Designing an antibody against a cyanobacterial DUF433 protein

The target is a DUF433 domain-containing protein from Cyanophyceae. Its site consists of a short loop and the neighbouring helices.

Target sequence: MTTVPNERTAIIRTERGLTIAGTRITIYDIMDYVTAQYPPKFIRGLFDLTEAQINAALAYIEANRADVEAEYQMVLKEAEELRL

Starting antibody Fv: VH: EVQLQESGPSLVKPSQTLSLTCSVTGDSIDKHGWSWIRKFPGNKLEYMGYIFPDGVTIYHPSLKSRISITRDTSKNQYYLQLNSVTTEDTATYYCARYDVDYWGQGTSVTVSS VL: DIVLTQSPATLSVTPGDSVSLSCRASQSVLFYSHWYQQKSHESPRLLIKYASRSVSGIPSRFSGSGSGTDFTLSINSVETEDFGMYFCQQSYDTPATFGGGTKLEIK

Computed backbone of the complex, before any changes:
Amino acid sequence: MTTVPNERTAIIRTERGLTIAGTRITIYDIMDYVTAQYPPKFIRGLFDLTEAQINAALAYIEANRADVEAEYQMVLKEAEELRL
Amino acid sequence: EVQLQESGPSLVKPSQTLSLTCSVTGDSIDKHGWSWIRKFPGNKLEYMGYIFPDGVTIYHPSLKSRISITRDTSKNQYYLQLNSVTTEDTATYYCARYDVDYWGQGTSVTVSS
Amino acid sequence: DIVLTQSPATLSVTPGDSVSLSCRASQSVLFYSHWYQQKSHESPRLLIKYASRSVSGIPSRFSGSGSGTDFTLSINSVETEDFGMYFCQQSYDTPATFGGGTKLEIK
Repeated sequence: MTTVPNERTAIIRTERGLTIAGTRITIYDIMDYVTAQYPPKFIRGLFDLTEAQINAALAYIEANRADVEAEYQMVLKEAEELRL
Repeated sequence: EVQLQESGPSLVKPSQTLSLTCSVTGDSIDKHGWSWIRKFPGNKLEYMGYIFPDGVTIYHPSLKSRISITRDTSKNQYYLQLNSVTTEDTATYYCARYDVDYWGQGTSVTVSS
Repeated sequence: DIVLTQSPATLSVTPGDSVSLSCRASQSVLFYSHWYQQKSHESPRLLIKYASRSVSGIPSRFSGSGSGTDFTLSINSVETEDFGMYFCQQSYDTPATFGGGTKLEIK
């Protein structure tokens, strides 16, 4: 479902990439736990998000999975290169 | 393919500790989440808890005081320990990989004097 | 805990019938609802994940729909191998919970 985000865009693009509006939390931060199959309520508590924020992030990921996964893999590769 | 096999005792006395092992082949256990699920007489299923790829565990609140889920990545095994069992813990116990349809065959455990 | 209520408890059908099984959650689980089949003497088998996502190796006659609190498993033209127990399960909240099951049996 593409949604309600045009009333207020819940996920925005910043210099950090796809970001939950009003926070410093990126979709890629969320993806660490989505790929590890953490329950949404656990992720919500970990990042101190509202229910609306975590649900919007998860809905965005589901609706845009291929693109989000591609960006996420680029973020992981970049992080690994910095450690080396 | 990924295969899971439960092993452990089929009979445990009340107040003892139930210890089960899940042996996993075809995948590395540190790359996925893994769970223990039990089926009571009467077909009621209960998620007991699970261990995430990073080693964090989440347990059913009613079991939290007496359950432990651990793993040994060198043996590609993960474990259930349920302390202080009662007859109400009689069930078929399954290990399972959460994100795909990989379940063990189940092991029947009876708690009886 | 999020309670999942499945209805009907038992559904008696003739092979070839199309059926729908209901799962209702006590609070929203977004799209974090999954469906499992368990036949006698077998382990549960995942049929549908995340409300409506197909699972490799599962016949296309199984489909899922719904979001929030109301979820449906549909079986188009039931086959004899489909008889058994069906469980919904939510993974939105901890603890994860199963519904009480719907028994699909031959009329």

Numbering is sequential along each chain rather than by an antibody scheme. Antibody residues are marked heavy-chain or light-chain, and unmarked residues are the target's. All structures and binding changes here are a model's predictions, not observations. Each variant is made from, and compared with, the best design so far, called the template.

1. Problem: What does heavy-chain D54W + light-chain F31K do? The aspartate hydrogen-bonds to Y38, and the phenylalanine packs against L58 and E62.

Solution: The pair is predicted to be very harmful. Tryptophan lies against D32, Y33 and Y38 without the hydrogen bond, while lysine finds no lasting partner. The added bulk apparently cannot repay the loss of a polar bond and a hydrophobic contact.

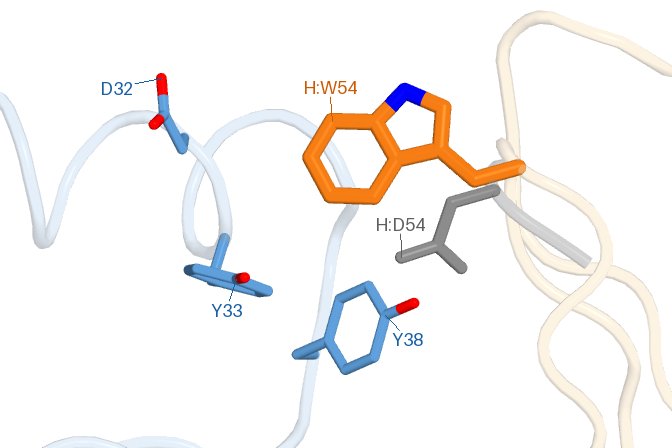
Heavy-chain D54W beside target D32, Y33 and Y38, with the old side chain gray, the new one orange and target residues blue. Each close-up shows one of several predicted models, with close polar atoms joined by dashes; some don't hold up in repeat predictions, and the text doesn't count them.

2. Problem: What if heavy-chain D54W + light-chain L30Q is tried instead? The aspartate bonds to Y38, and the leucine rests on N55 and L58.

Solution: By the model, binding is far less likely. Tryptophan touches Y33, A36 and Y38, again without the bond, and polar glutamine keeps only N55. The shared tryptophan is suspect, though both variants also give up a contact with L58.

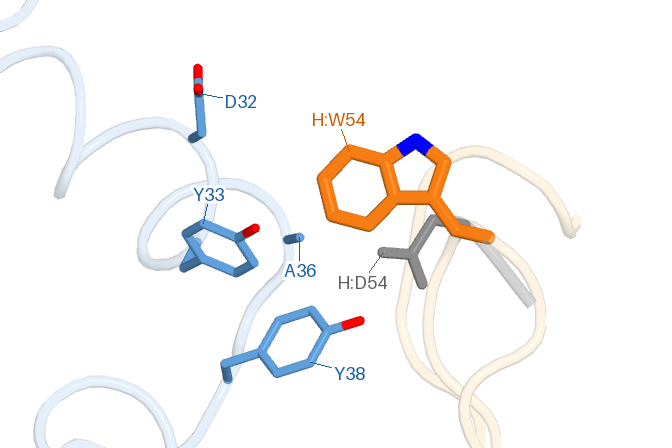
Heavy-chain D54W with target D32, Y33, A36 and Y38.

3. Problem: How does heavy-chain Y98T + light-chain Y50V + light-chain Y92M fare? Heavy-chain Y98 touches Q37, and light-chain Y50 has no stable contact. Light-chain Y92 meets P40, hydrogen-bonds to N55 and pairs backbones with K41.

Solution: The combination is predicted to be harmful. The pose shifts: threonine bonds to Q37 and valine reaches V34, T35 and R65, but methionine retains only P40. Losing the bonds to K41, N55 and, elsewhere, Y38 probably outweighs these gains.

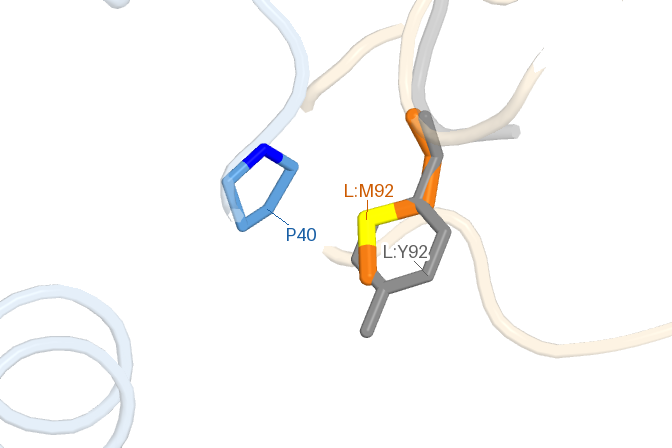
Light-chain Y92M near target P40.

4. Problem: What follows from heavy-chain F52A + light-chain F31N? The first ring covers Q37, Y38 and P39, and the second covers L58 and E62.

Solution: The model makes this variant much less likely to bind. Alanine only grazes A36, and asparagine merely brushes N55. Small side chains presumably leave both patches uncovered.

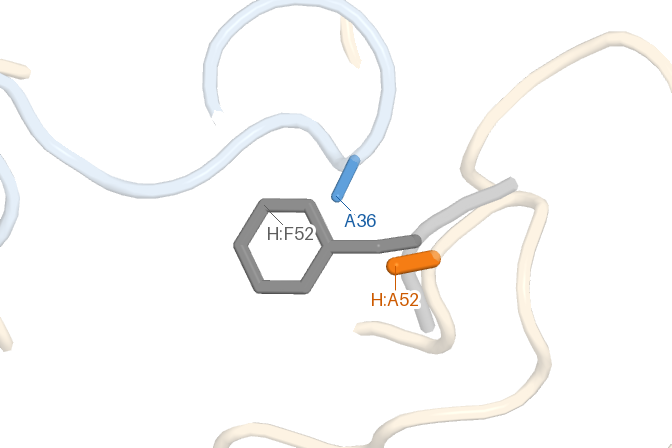
Heavy-chain F52A near target A36.

5. Problem: Can heavy-chain Y98H + light-chain F31L stand in for the rings on Q37 and on L58 and E62, respectively?

Solution: These changes are predicted to be very harmful. Histidine hardly reaches Q37, and leucine makes no lasting contact. Hydrophobicity alone seems insufficient at light-chain 31, where a ring's reach may matter.

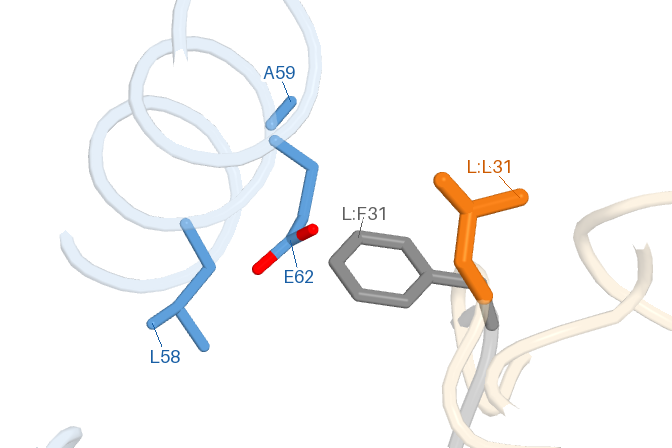
Light-chain F31L with target L58, A59 and E62.

6. Problem: What about heavy-chain F52L + heavy-chain V56W + light-chain D93Y? The phenylalanine covers Q37 to P39, the valine grazes Y38, and the aspartate forms a salt bridge with K41.

Solution: Binding is far less likely by the model, which cannot place the antibody with confidence. There are no contacts to interpret, but crowding by tryptophan and removal of the charge facing K41 are plausible causes.

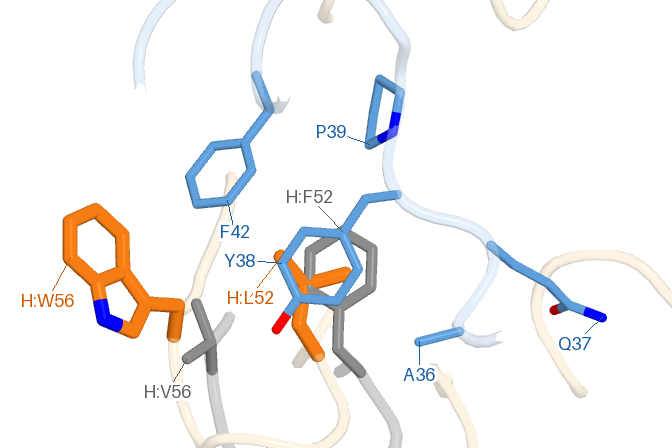
Heavy-chain F52L + V56W with target A36, Q37, Y38, P39 and F42.

7. Problem: What does heavy-chain F52L + light-chain S52T do? The phenylalanine lies on Q37 to P39, while the serine has no steady partner.

Solution: The pair is predicted to be helpful, and this variant becomes the template. Leucine holds Q37 and Y38, heavy-chain P53 gains Q37, and heavy-chain I58 picks up P39. Leucine may let its neighbours settle closer while covering more than alanine can. Threonine makes no steady contact, but an indirect contribution remains possible.

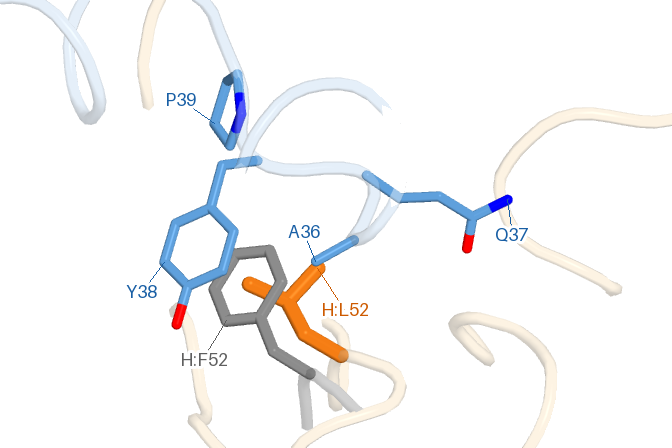
Heavy-chain F52L with target A36, Q37, Y38 and P39.

8. Problem: How does heavy-chain G33T + heavy-chain Y50S + light-chain Y92F compare? The glycine backbone bonds to Q37, and heavy-chain Y50 brushes P39. Light-chain Y92 lies against P40 and bonds to K41 and N55.

Solution: A very harmful effect is predicted. In a shifted pose, threonine bonds to the backbone of A36 and Q37, serine has no partner, and phenylalanine only skims E51. The missing hydroxyl may release N55, or threonine may push the loop aside. Heavy-chain D54 also loses its bond to Y38.

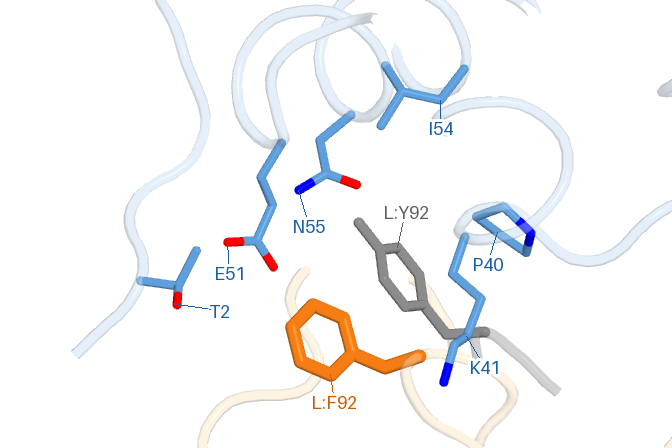
Light-chain Y92F with target P40, K41, E51, I54 and N55.

9. Problem: What happens with light-chain R53K + light-chain D93Y? The arginine forms a salt bridge with E62, close to the like-charged R65, and the aspartate pairs with K41.

Solution: This variant is much less likely to bind, by the model, and no reliable pose emerges. Both variants carrying light-chain D93Y end this way, suggesting that K41 needs its acidic partner, although that change is never tested alone.

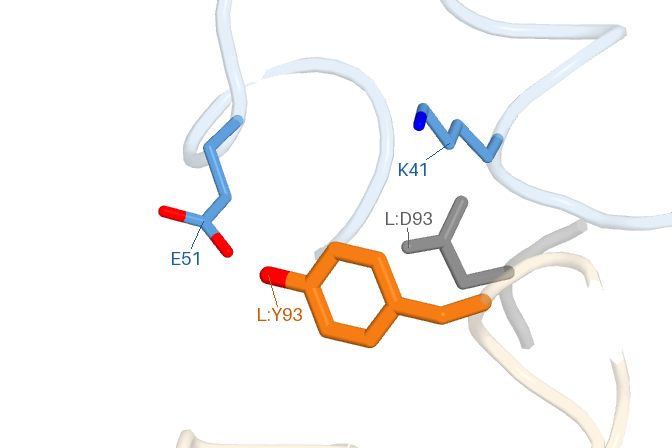
Light-chain D93Y with target K41 and E51.

10. Problem: What comes of heavy-chain Y98N + light-chain L30M + light-chain Y32M? The original residues touch Q37, N55 with L58, and P40 with L58, respectively.

Solution: Together they are predicted to be very harmful. Asparagine keeps Q37 and the methionines keep N55 and P40, but both lose L58. Light-chain Y92 also loses its backbone bond to K41. Flexible methionines may fit this helix less snugly than the leucine and ring they replace.

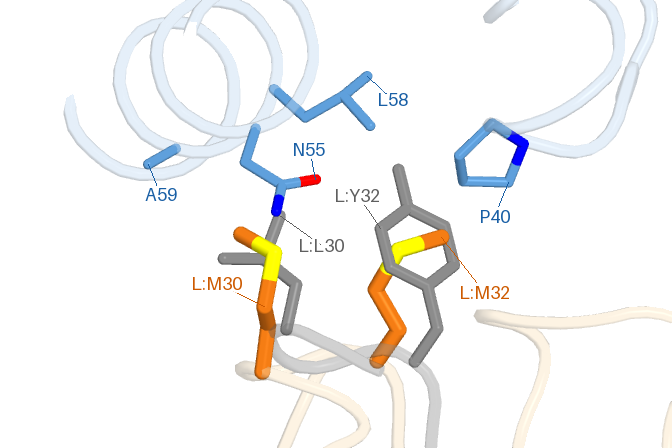
Light-chain L30M + Y32M with target P40, N55, L58 and A59.

11. Problem: What is the effect of light-chain L30V + light-chain F31Y? Both original residues touch L58, with the leucine also on N55 and the phenylalanine on E62.

Solution: The model finds binding less likely. Tyrosine keeps the ring's contacts and adds a hydrogen bond to the L58 backbone, but valine reaches only N55. Valine may be too short, and the new bond may not repay the cost of taking a hydroxyl out of water.

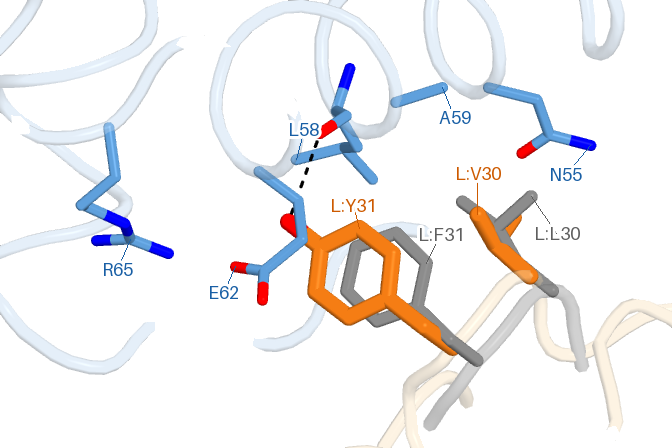
Light-chain L30V + F31Y with target N55, L58, A59, E62 and R65.

12. Problem: How does heavy-chain Y50N + heavy-chain I58L + light-chain S28N fare? The tyrosine grazes P39, the isoleucine packs against P39 and F42, and the serine brushes E51.

Solution: This set is predicted to be helpful and becomes the template. Leucine keeps P39 and F42, heavy-chain N50 has no steady contact, and light-chain N28 lightly touches E51 and N55. Leucine's branching may suit the hydrophobic patch, but the contacts do not explain the gain or single out a change.

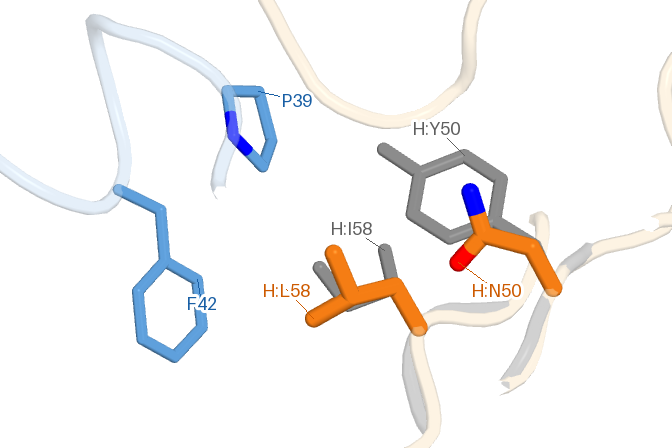
Heavy-chain Y50N + I58L with target P39 and F42.

13. Problem: What does heavy-chain L58F + light-chain S33L + light-chain A96L do? The leucine sits on P39 and F42, and the other two have no regular partner.

Solution: The trio is predicted to be harmless, with no real gain, so the template stays. Phenylalanine adds Y38, while neither new leucine engages the target. The patch seems to have room for a ring without clearly rewarding it.

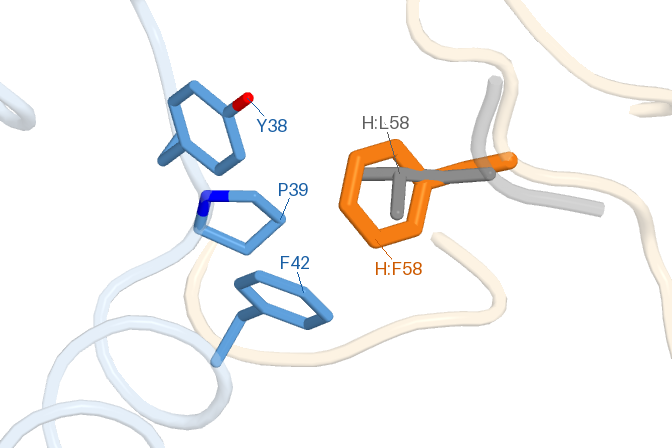
Heavy-chain L58F with target Y38, P39 and F42.

14. Problem: And heavy-chain L58F + light-chain F31Y, replacing the leucine on P39 and F42 and the ring on L58 and E62?

Solution: By the model, this variant is less likely to bind. Phenylalanine again adds Y38 and tyrosine bonds to the L58 backbone, while heavy-chain P53 loses A36. Since the same heavy-chain change appears in neutral variant 13, suspicion leans toward the tyrosine.

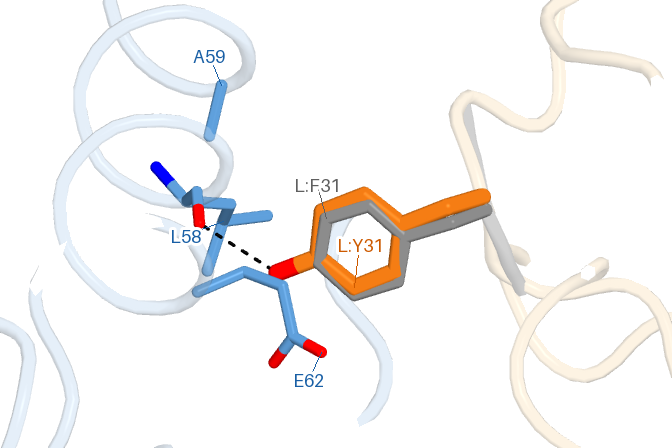
Light-chain F31Y with target L58, A59 and E62.

15. Problem: What follows from heavy-chain G33P + light-chain F31Y? The glycine backbone bonds to Q37, and the phenylalanine meets L58 and E62.

Solution: The prediction is that they are harmful. Tyrosine makes its backbone bond again. Proline touches Q37 but lacks an amide hydrogen to donate, and heavy-chain L52 and P53 both lose Q37. A loosened grip on the loop probably contributes.

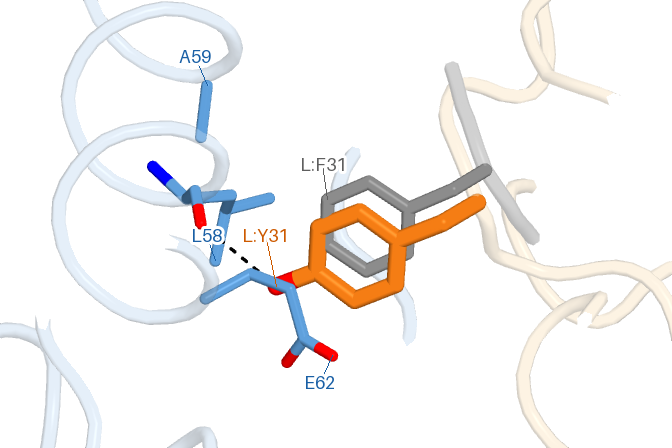
Light-chain F31Y beside target L58, A59 and E62.

16. Problem: What about heavy-chain V56K + light-chain Y32R + light-chain Y92F? The valine touches Y38, and light-chain Y32 meets P40 and L58. Light-chain Y92 lies against P40 and bonds to K41 and N55.

Solution: Binding becomes far less likely in the model, with no dependable pose. Placing positive charges against largely nonpolar surface while removing a hydrogen-bonding hydroxyl could explain this, but the effects cannot be separated.

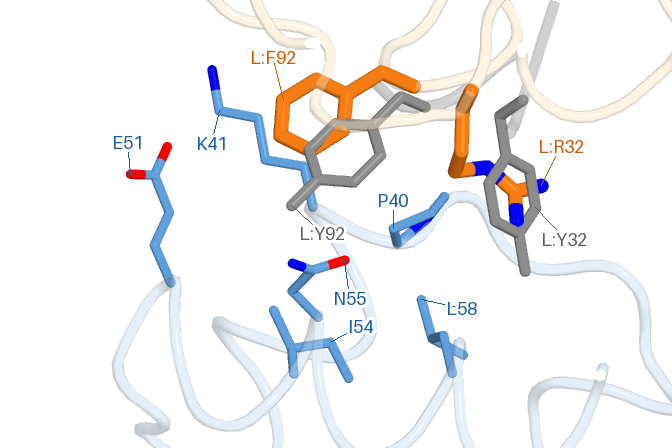
Light-chain Y32R + Y92F with target P40, K41, E51, I54, N55 and L58.

17. Problem: How does heavy-chain L58F + light-chain L30V compare? The first leucine covers P39 and F42, and the second covers N55 and L58.

Solution: The pair is predicted to be harmful. Phenylalanine adds Y38, but valine loses L58, and light-chain Y92 packs less against N55. As in variant 11, the shorter side chain is a plausible cause.

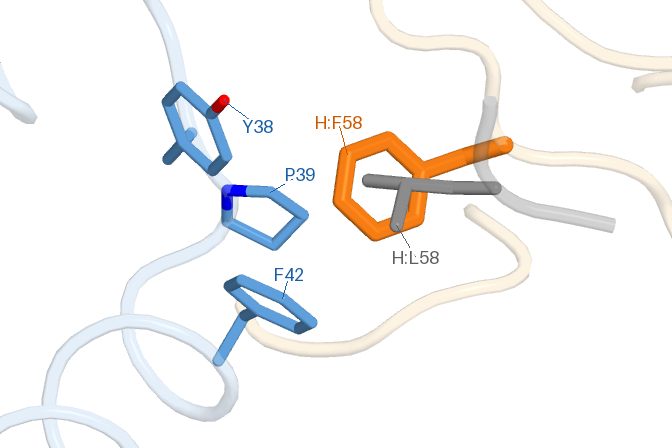
Heavy-chain L58F beside target Y38, P39 and F42.

The best design is variant 12, carrying heavy-chain Y50N + F52L + I58L and light-chain S28N + S52T. The model is confident in its interface and finds it more likely to bind than the starting antibody.

Final sequences: VH: EVQLQESGPSLVKPSQTLSLTCSVTGDSIDKHGWSWIRKFPGNKLEYMGNILPDGVTLYHPSLKSRISITRDTSKNQYYLQLNSVTTEDTATYYCARYDVDYWGQGTSVTVSS VL: DIVLTQSPATLSVTPGDSVSLSCRASQNVLFYSHWYQQKSHESPRLLIKYATRSVSGIPSRFSGSGSGTDFTLSINSVETEDFGMYFCQQSYDTPATFGGGTKLEIK

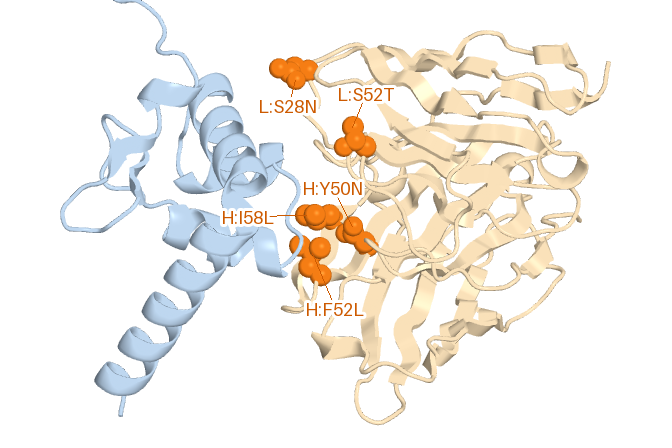
The final complex, with the target pale blue, the antibody pale orange and side chains that differ from the start as orange spheres.

Along the target's Q37 to F42 stretch, the predictions favor moderate hydrophobic side chains, with leucines at heavy-chain 52 and 58. They also favor keeping heavy-chain G33 and Y98 at Q37, and heavy-chain D54 bonded to Y38.

On the helices, they favor light-chain L30, F31 and Y32 enclosing L58, light-chain Y92 bonding to K41 and N55, and opposite charges in light-chain D93 against K41 and light-chain R53 against E62. The evidence comes from combined changes, but it argues against shortening or adding polarity to the side chains around L58, and against trading established hydrogen bonds or salt bridges for bulk.